# Mutating a minibinder against a Porphyromonadaceae immunoglobulin domain-containing protein

The target was an immunoglobulin domain-containing protein from Porphyromonadaceae.

Target sequence: MKKVMMLFMVSVFFFAGDVCDGVAQSNEDGIPQIISNTGGEIIARPGSTVQWSYFLLNLENWDIAMLYFQRSGQAPKFIIALGNNGFIYRPTPGDYRFVISCNYSKTNIYITLSDIQTSDEGVYYLVVKKGTTDYFSYGDRLIVKYD

Starting binder: MELSEEEFEKYKKNAEKLILLFEIMQSALSRALKAAEKGDPASAAFYAALFQQAYEDAEKVAQ

Predicted starting complex, target first:
């Protein structure tokens, strides 16, 4: 019974989501944007902790925020997601050095990465889903610097 | 069938998890199709795998 209900819920959710997205998208003021506070780069030292954020312009009532990571010439990697309902999803195995949160008004998404390693170098971008449409940040390059 | 307060809260939390997982599945499927259209099989395979993982996690929640 639970598996049959789950399959039914997945099918209904997919179709209902598609129908609602088009109407909600056409009625929004302004153009949705995701603006990072980094200026395009995140500079970090090995072992340190960094935090950066995204301001969600014209993305009221977004459904989910997803953090991706990509090195040049490689497929993207899914890091972590935050639902508008406050739940967090990590893949298995997950990297628990990443923490995601938002402010009370849910206009800002915060990312914290602890214990920086050289393997963390690459481009990070936030994907925010509203309805059936994904909106992308430009991308923030993490650079690990030794002194 | 009557639900205790504890059972109702459990179903509510599971429903919230399922909503999140369904959103990930929809995004992953859309991304996989777009990657395939662009001739990027590595990205398409990644998004398909993400879809599969989210689906399996959703099955566990629904049990």
């Amino acid at each position: 019974m639970k598996k049959v209900m789950m399959l039914f819920m997945v099918s209904v959710f997919f179709f209902a989501g598609d129908v609602c997205d088009g109407v909600a998208q056409s009625n929004e003021d302004g153009i949705p944007q995701i603006i990072s506070n980094t200026g395009g780069e995140i500079i970090a030292r090995p072992g340190s902790t960094v935090q950066w954020s995204y301001f969600l312009l014209n993305l009221e009532n977004w459904d989910i925020a997803m953090l991706y990571f990509q090195r040049s010439g490689q497929a993207p990697k899914f890091i972590i997601a935050l639902g508008n309902n406050g739940f967090i999803y990590r893949p298995t195995p997950g990297d628990y050095r990443f923490v995601i949160s938002c402010n009370y008004s849910k206009t800002n998404i915060y990312i914290t990465l602890s214990d920086i390693q050289t393997s963390d170098e690459g481009v990070y971008y936030l994907v925010v889903k509203k309805g059936t449409t994904d909106y992308f940040s430009y991308g923030d390059r993490l650079i690990v610097k030794y002194d | 069938m009557e639900l205790s307060e504890e059972e109702f809260e459990k179903y509510k939390k599971n429903a919230e998890k399922l909503i999140l997982l369904f959103e990930i599945m929809q995004s992953a499927l859309s991304r996989a199709l777009k990657a395939a259209e662009k001739g990027d099989p590595a990205s398409a395979a990644f998004y398909a795998a993400l879809f599969q993982q989210a689906y399996e996690d959703a099955e566990k929640v629904a049990q």

All structures and binding outcomes here were computed predictions, not laboratory measurements.

## Trial 1: L21H

The model suggested that L21H may well bind less tightly than the starting design. Leu21, on the binder's first helix, had rested against target Tyr89. The variant could not be placed reliably, perhaps because polar histidine suited that hydrophobic contact poorly.

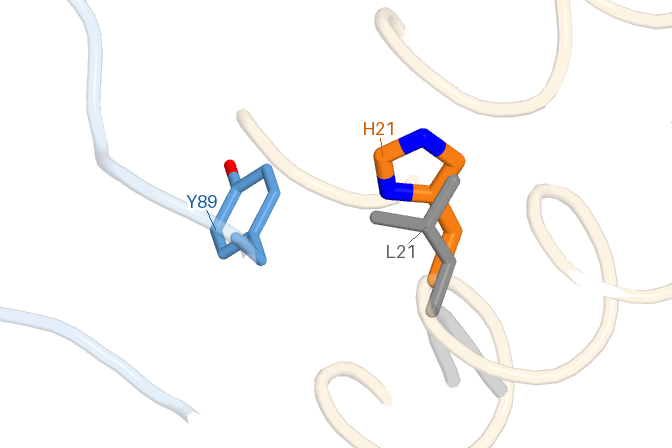
L21H overlaid on the earlier pose near Tyr89, with the old side chain gray, the new one orange and the target blue. The close-ups each come from a single predicted structure, whose polar contacts are dashed; the text goes by what most predictions agree on, which may be fewer bonds.

## Trial 2: I24P, F46N, L50Y, A58E

Predicted binding for this set fell below the starting design's, and its position was uncertain. Binder Ile24 had touched target Ile64 and Tyr89, while Phe46, on the second helix, lay against target Tyr68 and Pro76 to Phe78. A helix-breaking proline and the lost aromatic ring were both plausible causes.

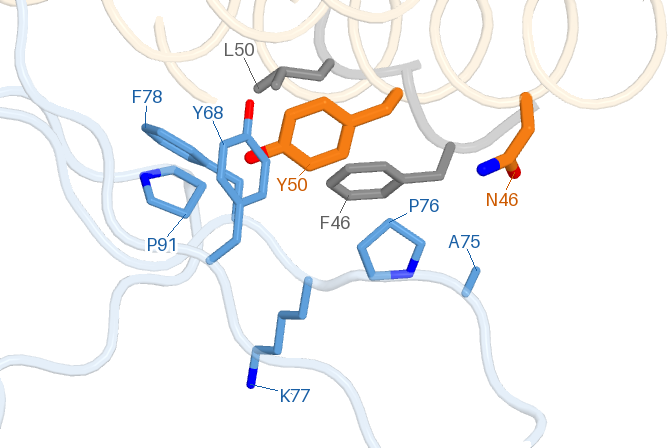
F46N and L50Y overlaid on the earlier pose near target Tyr68, Pro76 and Phe78.

## Trial 3: F22I, F46P, Y47R, E59K

This variant showed a predicted loss in affinity, with no dependable binding mode. It removed the binder's Phe22 ring from target Met9 and Phe13, and its Phe46 and Tyr47 rings from target Tyr68 and Pro76. Proline may also have distorted the second helix.

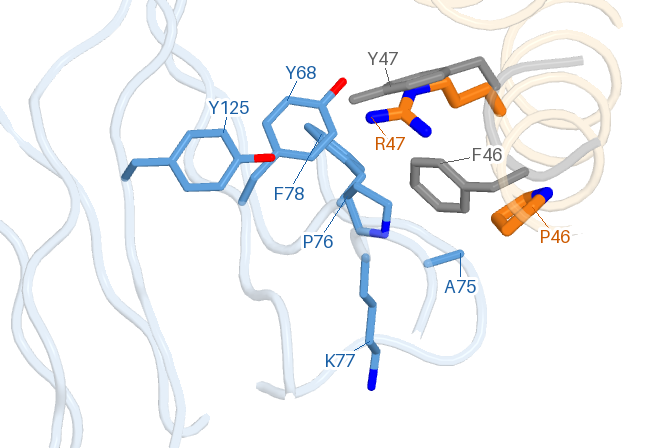
F46P and Y47R near target Tyr68, Pro76 and Phe78.

## Trial 4: E16G, I24F, L29I, S43R

Per the model, these mutations probably impaired recognition, and no clear arrangement emerged. Glycine could have loosened the helix where binder Glu16 met target Asn85 and Phe87, or phenylalanine could have crowded Ile24's site. Neither was tested alone.

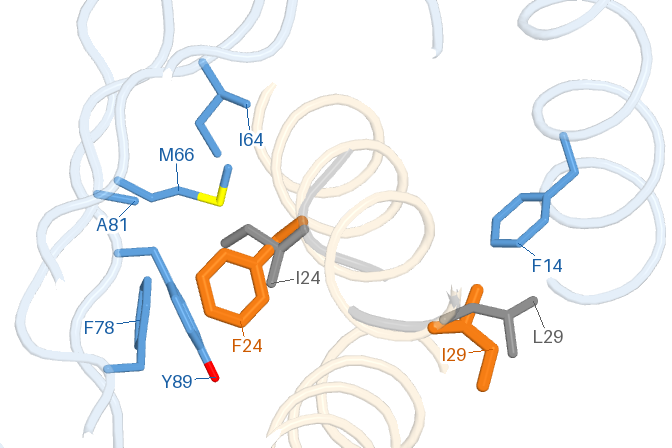
I24F and L29I overlaid on the earlier pose near target Phe14, Ile64 and Tyr89.

## Trial 5: E23F, F46V, L50Y, Y55F

The expected effect was weaker binding, again without a trustworthy pose. Binder Glu23 lost the charge behind its salt bridge to target Lys129, and Phe46 lost its ring. Tyrosine also added bulk at binder position 50, beside target Phe78.

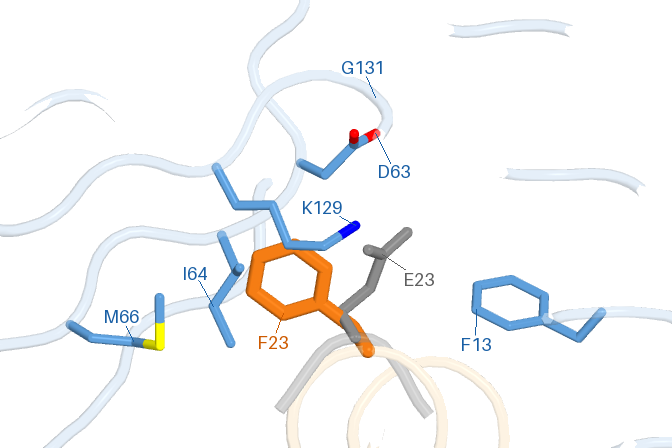
E23F overlaid on the earlier pose near target Asp63, Ile64 and Lys129.

## Trial 6: L21V

On its own, L21V appeared to disfavor binding in the prediction, leaving the binder's placement unresolved. Valine kept the hydrophobic character but is shorter and less helix-friendly. Together with L21H, this suggested that leucine's particular shape mattered against target Tyr89.

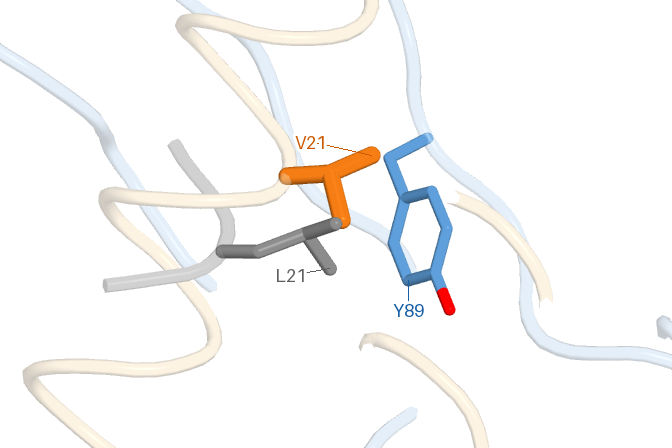
L21V beside target Tyr89.

## Trial 7: E23H

E23H was predicted to bind far more tightly than the starting design. Binder Glu23 had formed a salt bridge with target Lys129, but sat close to the equally negative Asp63. Histidine hydrogen-bonded to Lys129 and still touched target Phe13, Asp63 and Ile64, so relief of repulsion probably explained the gain. Binder Gln26 and Ser30 also picked up target Val19.

E23F had removed the same charge, but it offered no side-chain hydrogen bond and came with other mutations. The E23H variant became the best design so far.

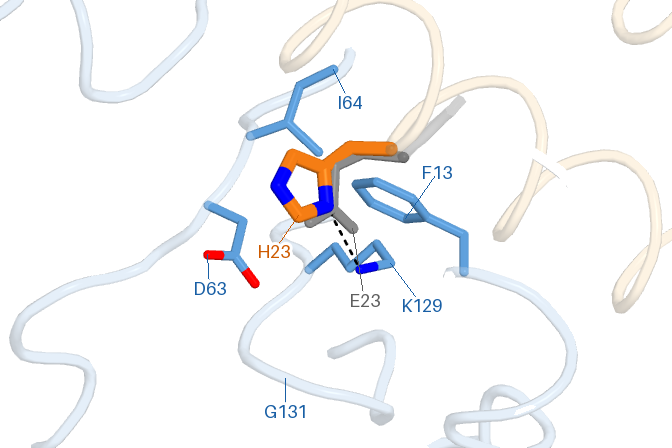
E23H among target Phe13, Asp63, Ile64 and Lys129.

## Trial 8: F22Y, K38R, L50V, Q63E

Predicted binding placed this set above the best design so far. The binder shifted: Arg38 and Arg31 formed salt bridges with target Asp18, and Ile24 reached target Phe78. The smaller Val50 kept Phe78 but lost Tyr68.

Binder Tyr22 gave up phenylalanine's contacts with target Met6, Met9, Val10 and Phe13, and binder Glu63 left target Lys2. The new charge pairs may have outweighed those losses, though no mutation could be credited individually. All four were carried forward.

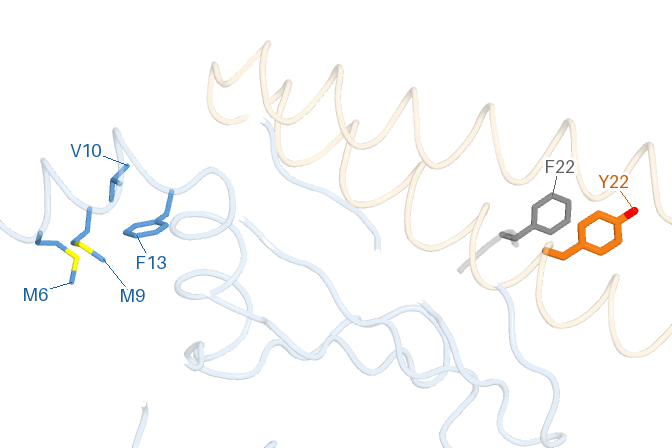
F22Y with target Met6, Met9, Val10 and Phe13.

## Trial 9: K13D, L20R, D40N, V50T

This variant showed a large predicted loss in affinity and could not be positioned with confidence. Binder Leu20 had nestled among target Ile64, Phe87, Ile88 and Tyr89, an unpromising place for arginine's charge. Thr50 also brought a hydroxyl to the site facing target Phe78, while Asp13 shortened a side chain that had touched target Phe87.

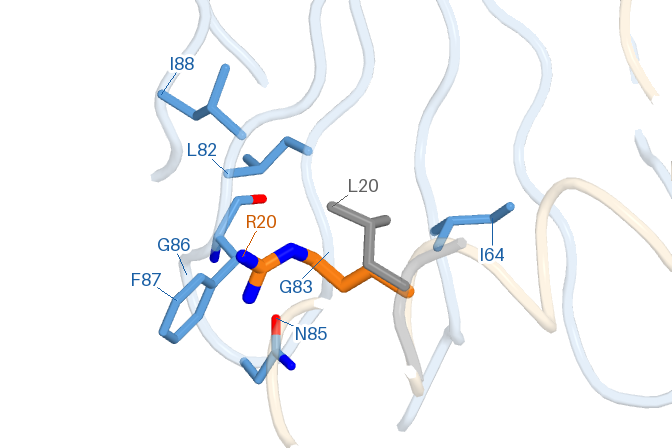
L20R overlaid on the earlier pose near target Ile64, Phe87 and Ile88.

## Trial 10: E16K, L20V, S30R

Per the model, these mutations probably enhanced recognition. Binder Ser30 had no stable partner by this point, whereas arginine reached target Asp134 for a salt bridge and hydrogen-bonded to the Thr132 backbone. Binder Lys16 retained the backbone hydrogen bond to target Asn85 and lay against Asn85 and Phe87. Val20 kept only Phe87 from leucine's contacts.

Arg30 was the most obvious contributor, although it was not isolated. This variant became the best design so far.

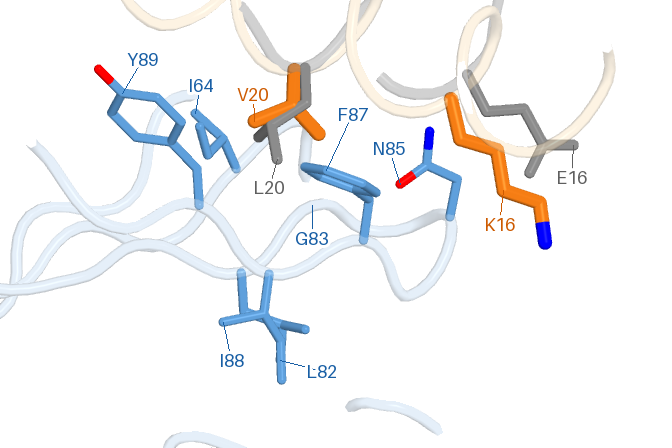
L20V and E16K near target Ile64, Asn85 and Phe87.

## Trial 11: K16E, K17R, R31K, Y47F

The expected effect was weaker binding than the best design so far. Binder Arg31 had bridged target Asp18, Asp21 and Asp134, but lysine held only Asp134. Phe47 lost tyrosine's hydrogen bond to target Asp18 and its contact with Phe15, and Glu16 no longer touched target Phe87. These losses may have added up.

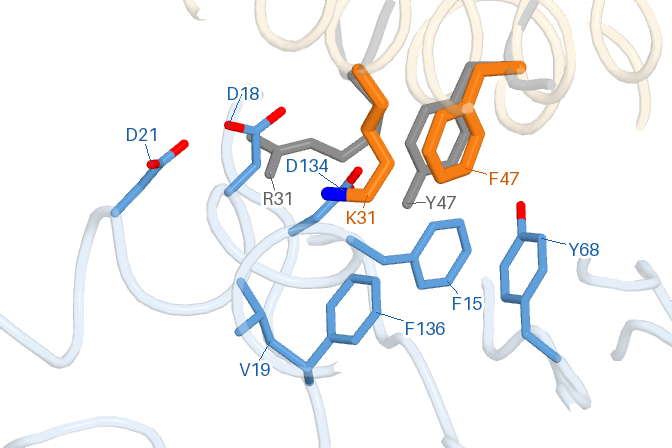
R31K and Y47F near target Asp18, Asp21, Tyr68 and Asp134.

## Trial 12: L21S, S43F, Y47W

Together, these appeared to disfavor modelled binding. Binder Phe43 gained contact with target Phe14 and Pro76, but Ser21 only grazed target Tyr89, and Trp47 lost the hydrogen bond to target Asp18. The decline fitted the earlier preference for leucine at position 21, without proving that cause.

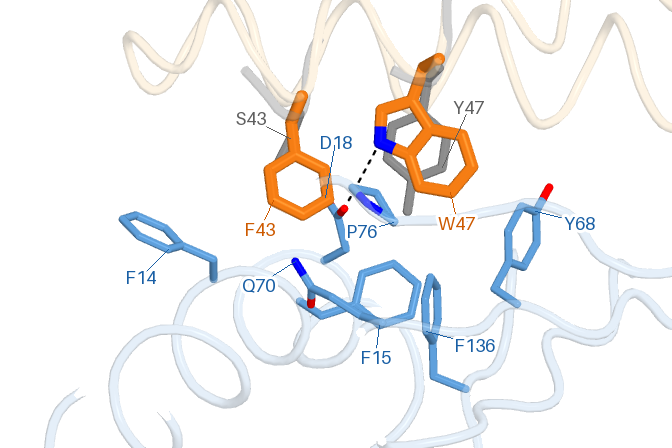
Y47W and S43F near target Phe14, Phe15, Tyr68 and Pro76.

## Trial 13: K17E, R31L, Y47F

The model suggested this variant may well bind about as tightly as the best design so far, which was retained. Binder Glu17 still touched target Phe87, and Leu31 stayed against target Asp134 and Phe136. Yet the salt bridges from binder positions 31 and 38 disappeared, as did Tyr47's hydrogen bond.

The contacts did not explain this tolerance, which cautioned against blaming trial 11 solely on those polar interactions.

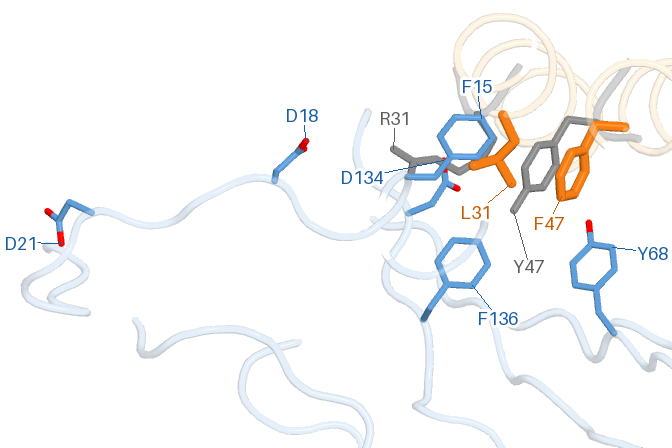
R31L and Y47F near target Asp18, Tyr68, Asp134 and Phe136.

## Trial 14: K13I, R31I, F46Y

Predicted binding placed this set below the best design so far. Binder Tyr46 gained hydrogen bonds to the target backbone from Pro76 to Phe78 but left Phe15, and the pose shifted. Binder positions 31, 34 and 38 lost their salt bridges, Ile13 hardly reached target Phe87, and Arg30 approached the like-charged target Lys129. The new hydrogen bonds apparently did not compensate.

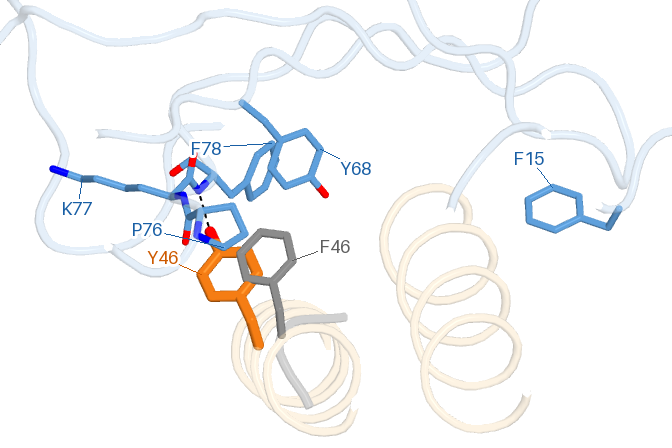
F46Y near target Phe15, Tyr68, Pro76, Lys77 and Phe78.

## Trial 15: I24M, A42R, Q53N, A54D

This variant showed a large predicted loss in affinity, with no credible placement. Binder Ile24 had fitted among target Ile64, Phe78 and Tyr89, and methionine changed that shape. Asp54 introduced charge near Tyr89, Arg42 added bulk by target Phe14, and Asn53 shortened the side chain that had hydrogen-bonded to target Thr92. Any of these could have contributed.

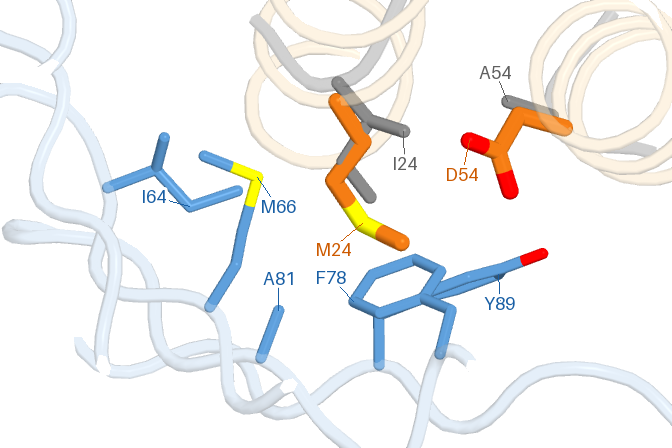
I24M and A54D overlaid on the earlier pose near target Ile64, Phe78 and Tyr89.

## Trial 16: K16R, R38P, V50L, Q53M

Per the model, these mutations probably impaired recognition. Binder Leu50 regained target Tyr68, and Met53 exchanged the Thr92 backbone hydrogen bond for contacts with target Phe78, Tyr89 and Pro91. However, binder Pro38 lost the salt bridge to target Asp18, while Arg31 and Lys34 lost theirs to Asp21. Proline may have disturbed that end of the helix.

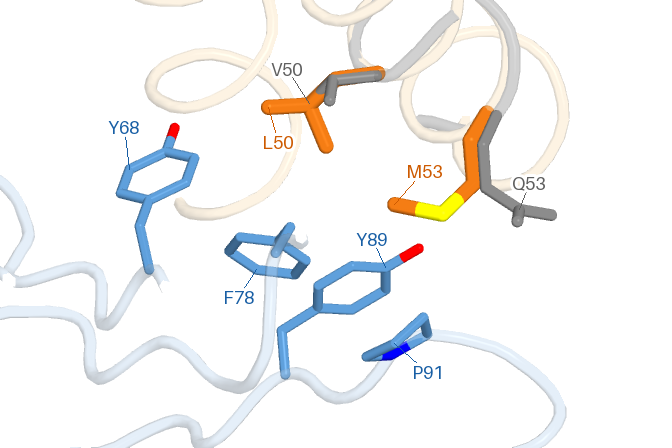
Q53M and V50L near target Tyr68, Phe78, Tyr89 and Pro91, with the old binder overlaid on the new pose.

## The final design and what the predictions favored

The best design overall came from trial 10 and carried E16K, L20V, F22Y, E23H, S30R, K38R, L50V and Q63E. Its predicted binding was far better than the starting design's, with a confidently modelled interface.

Final binder: MELSEEEFEKYKKNAKKLIVLYHIMQSALRRALKAAERGDPASAAFYAAVFQQAYEDAEKVAE

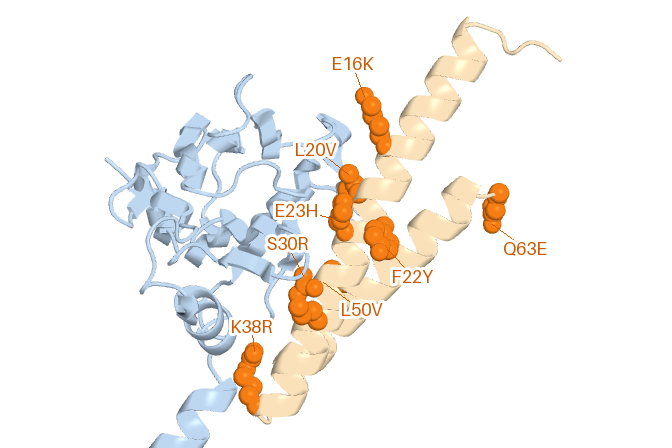
The final complex, with the target pale blue, the binder pale orange and the mutated side chains as orange spheres.

The clearest predicted preference was at binder position 23: histidine, which hydrogen-bonded to target Lys129 without putting negative charge beside Asp63. The predictions also favored nonpolar side chains against the target's aromatic patch, with Val20 at Phe87, Leu21 and Ile24 at Tyr89, and Val50 at Phe78. Binder Phe46 and Tyr47 supplied rings against target Phe15 and Tyr68.

Long, positive side chains at binder positions 30, 31, 34 and 38 suited target Asp18, Asp21 and Asp134, although one variant tolerated leucine at 31 and fewer salt bridges. Binder Gln53 and Asp57 added hydrogen bonds to target Thr92 and Tyr89.

The predictions argued against replacing Leu21 and, less directly because the mutations came in groups, against helix prolines, changes to Ile24 or Phe46, and new charges facing the hydrophobic patch.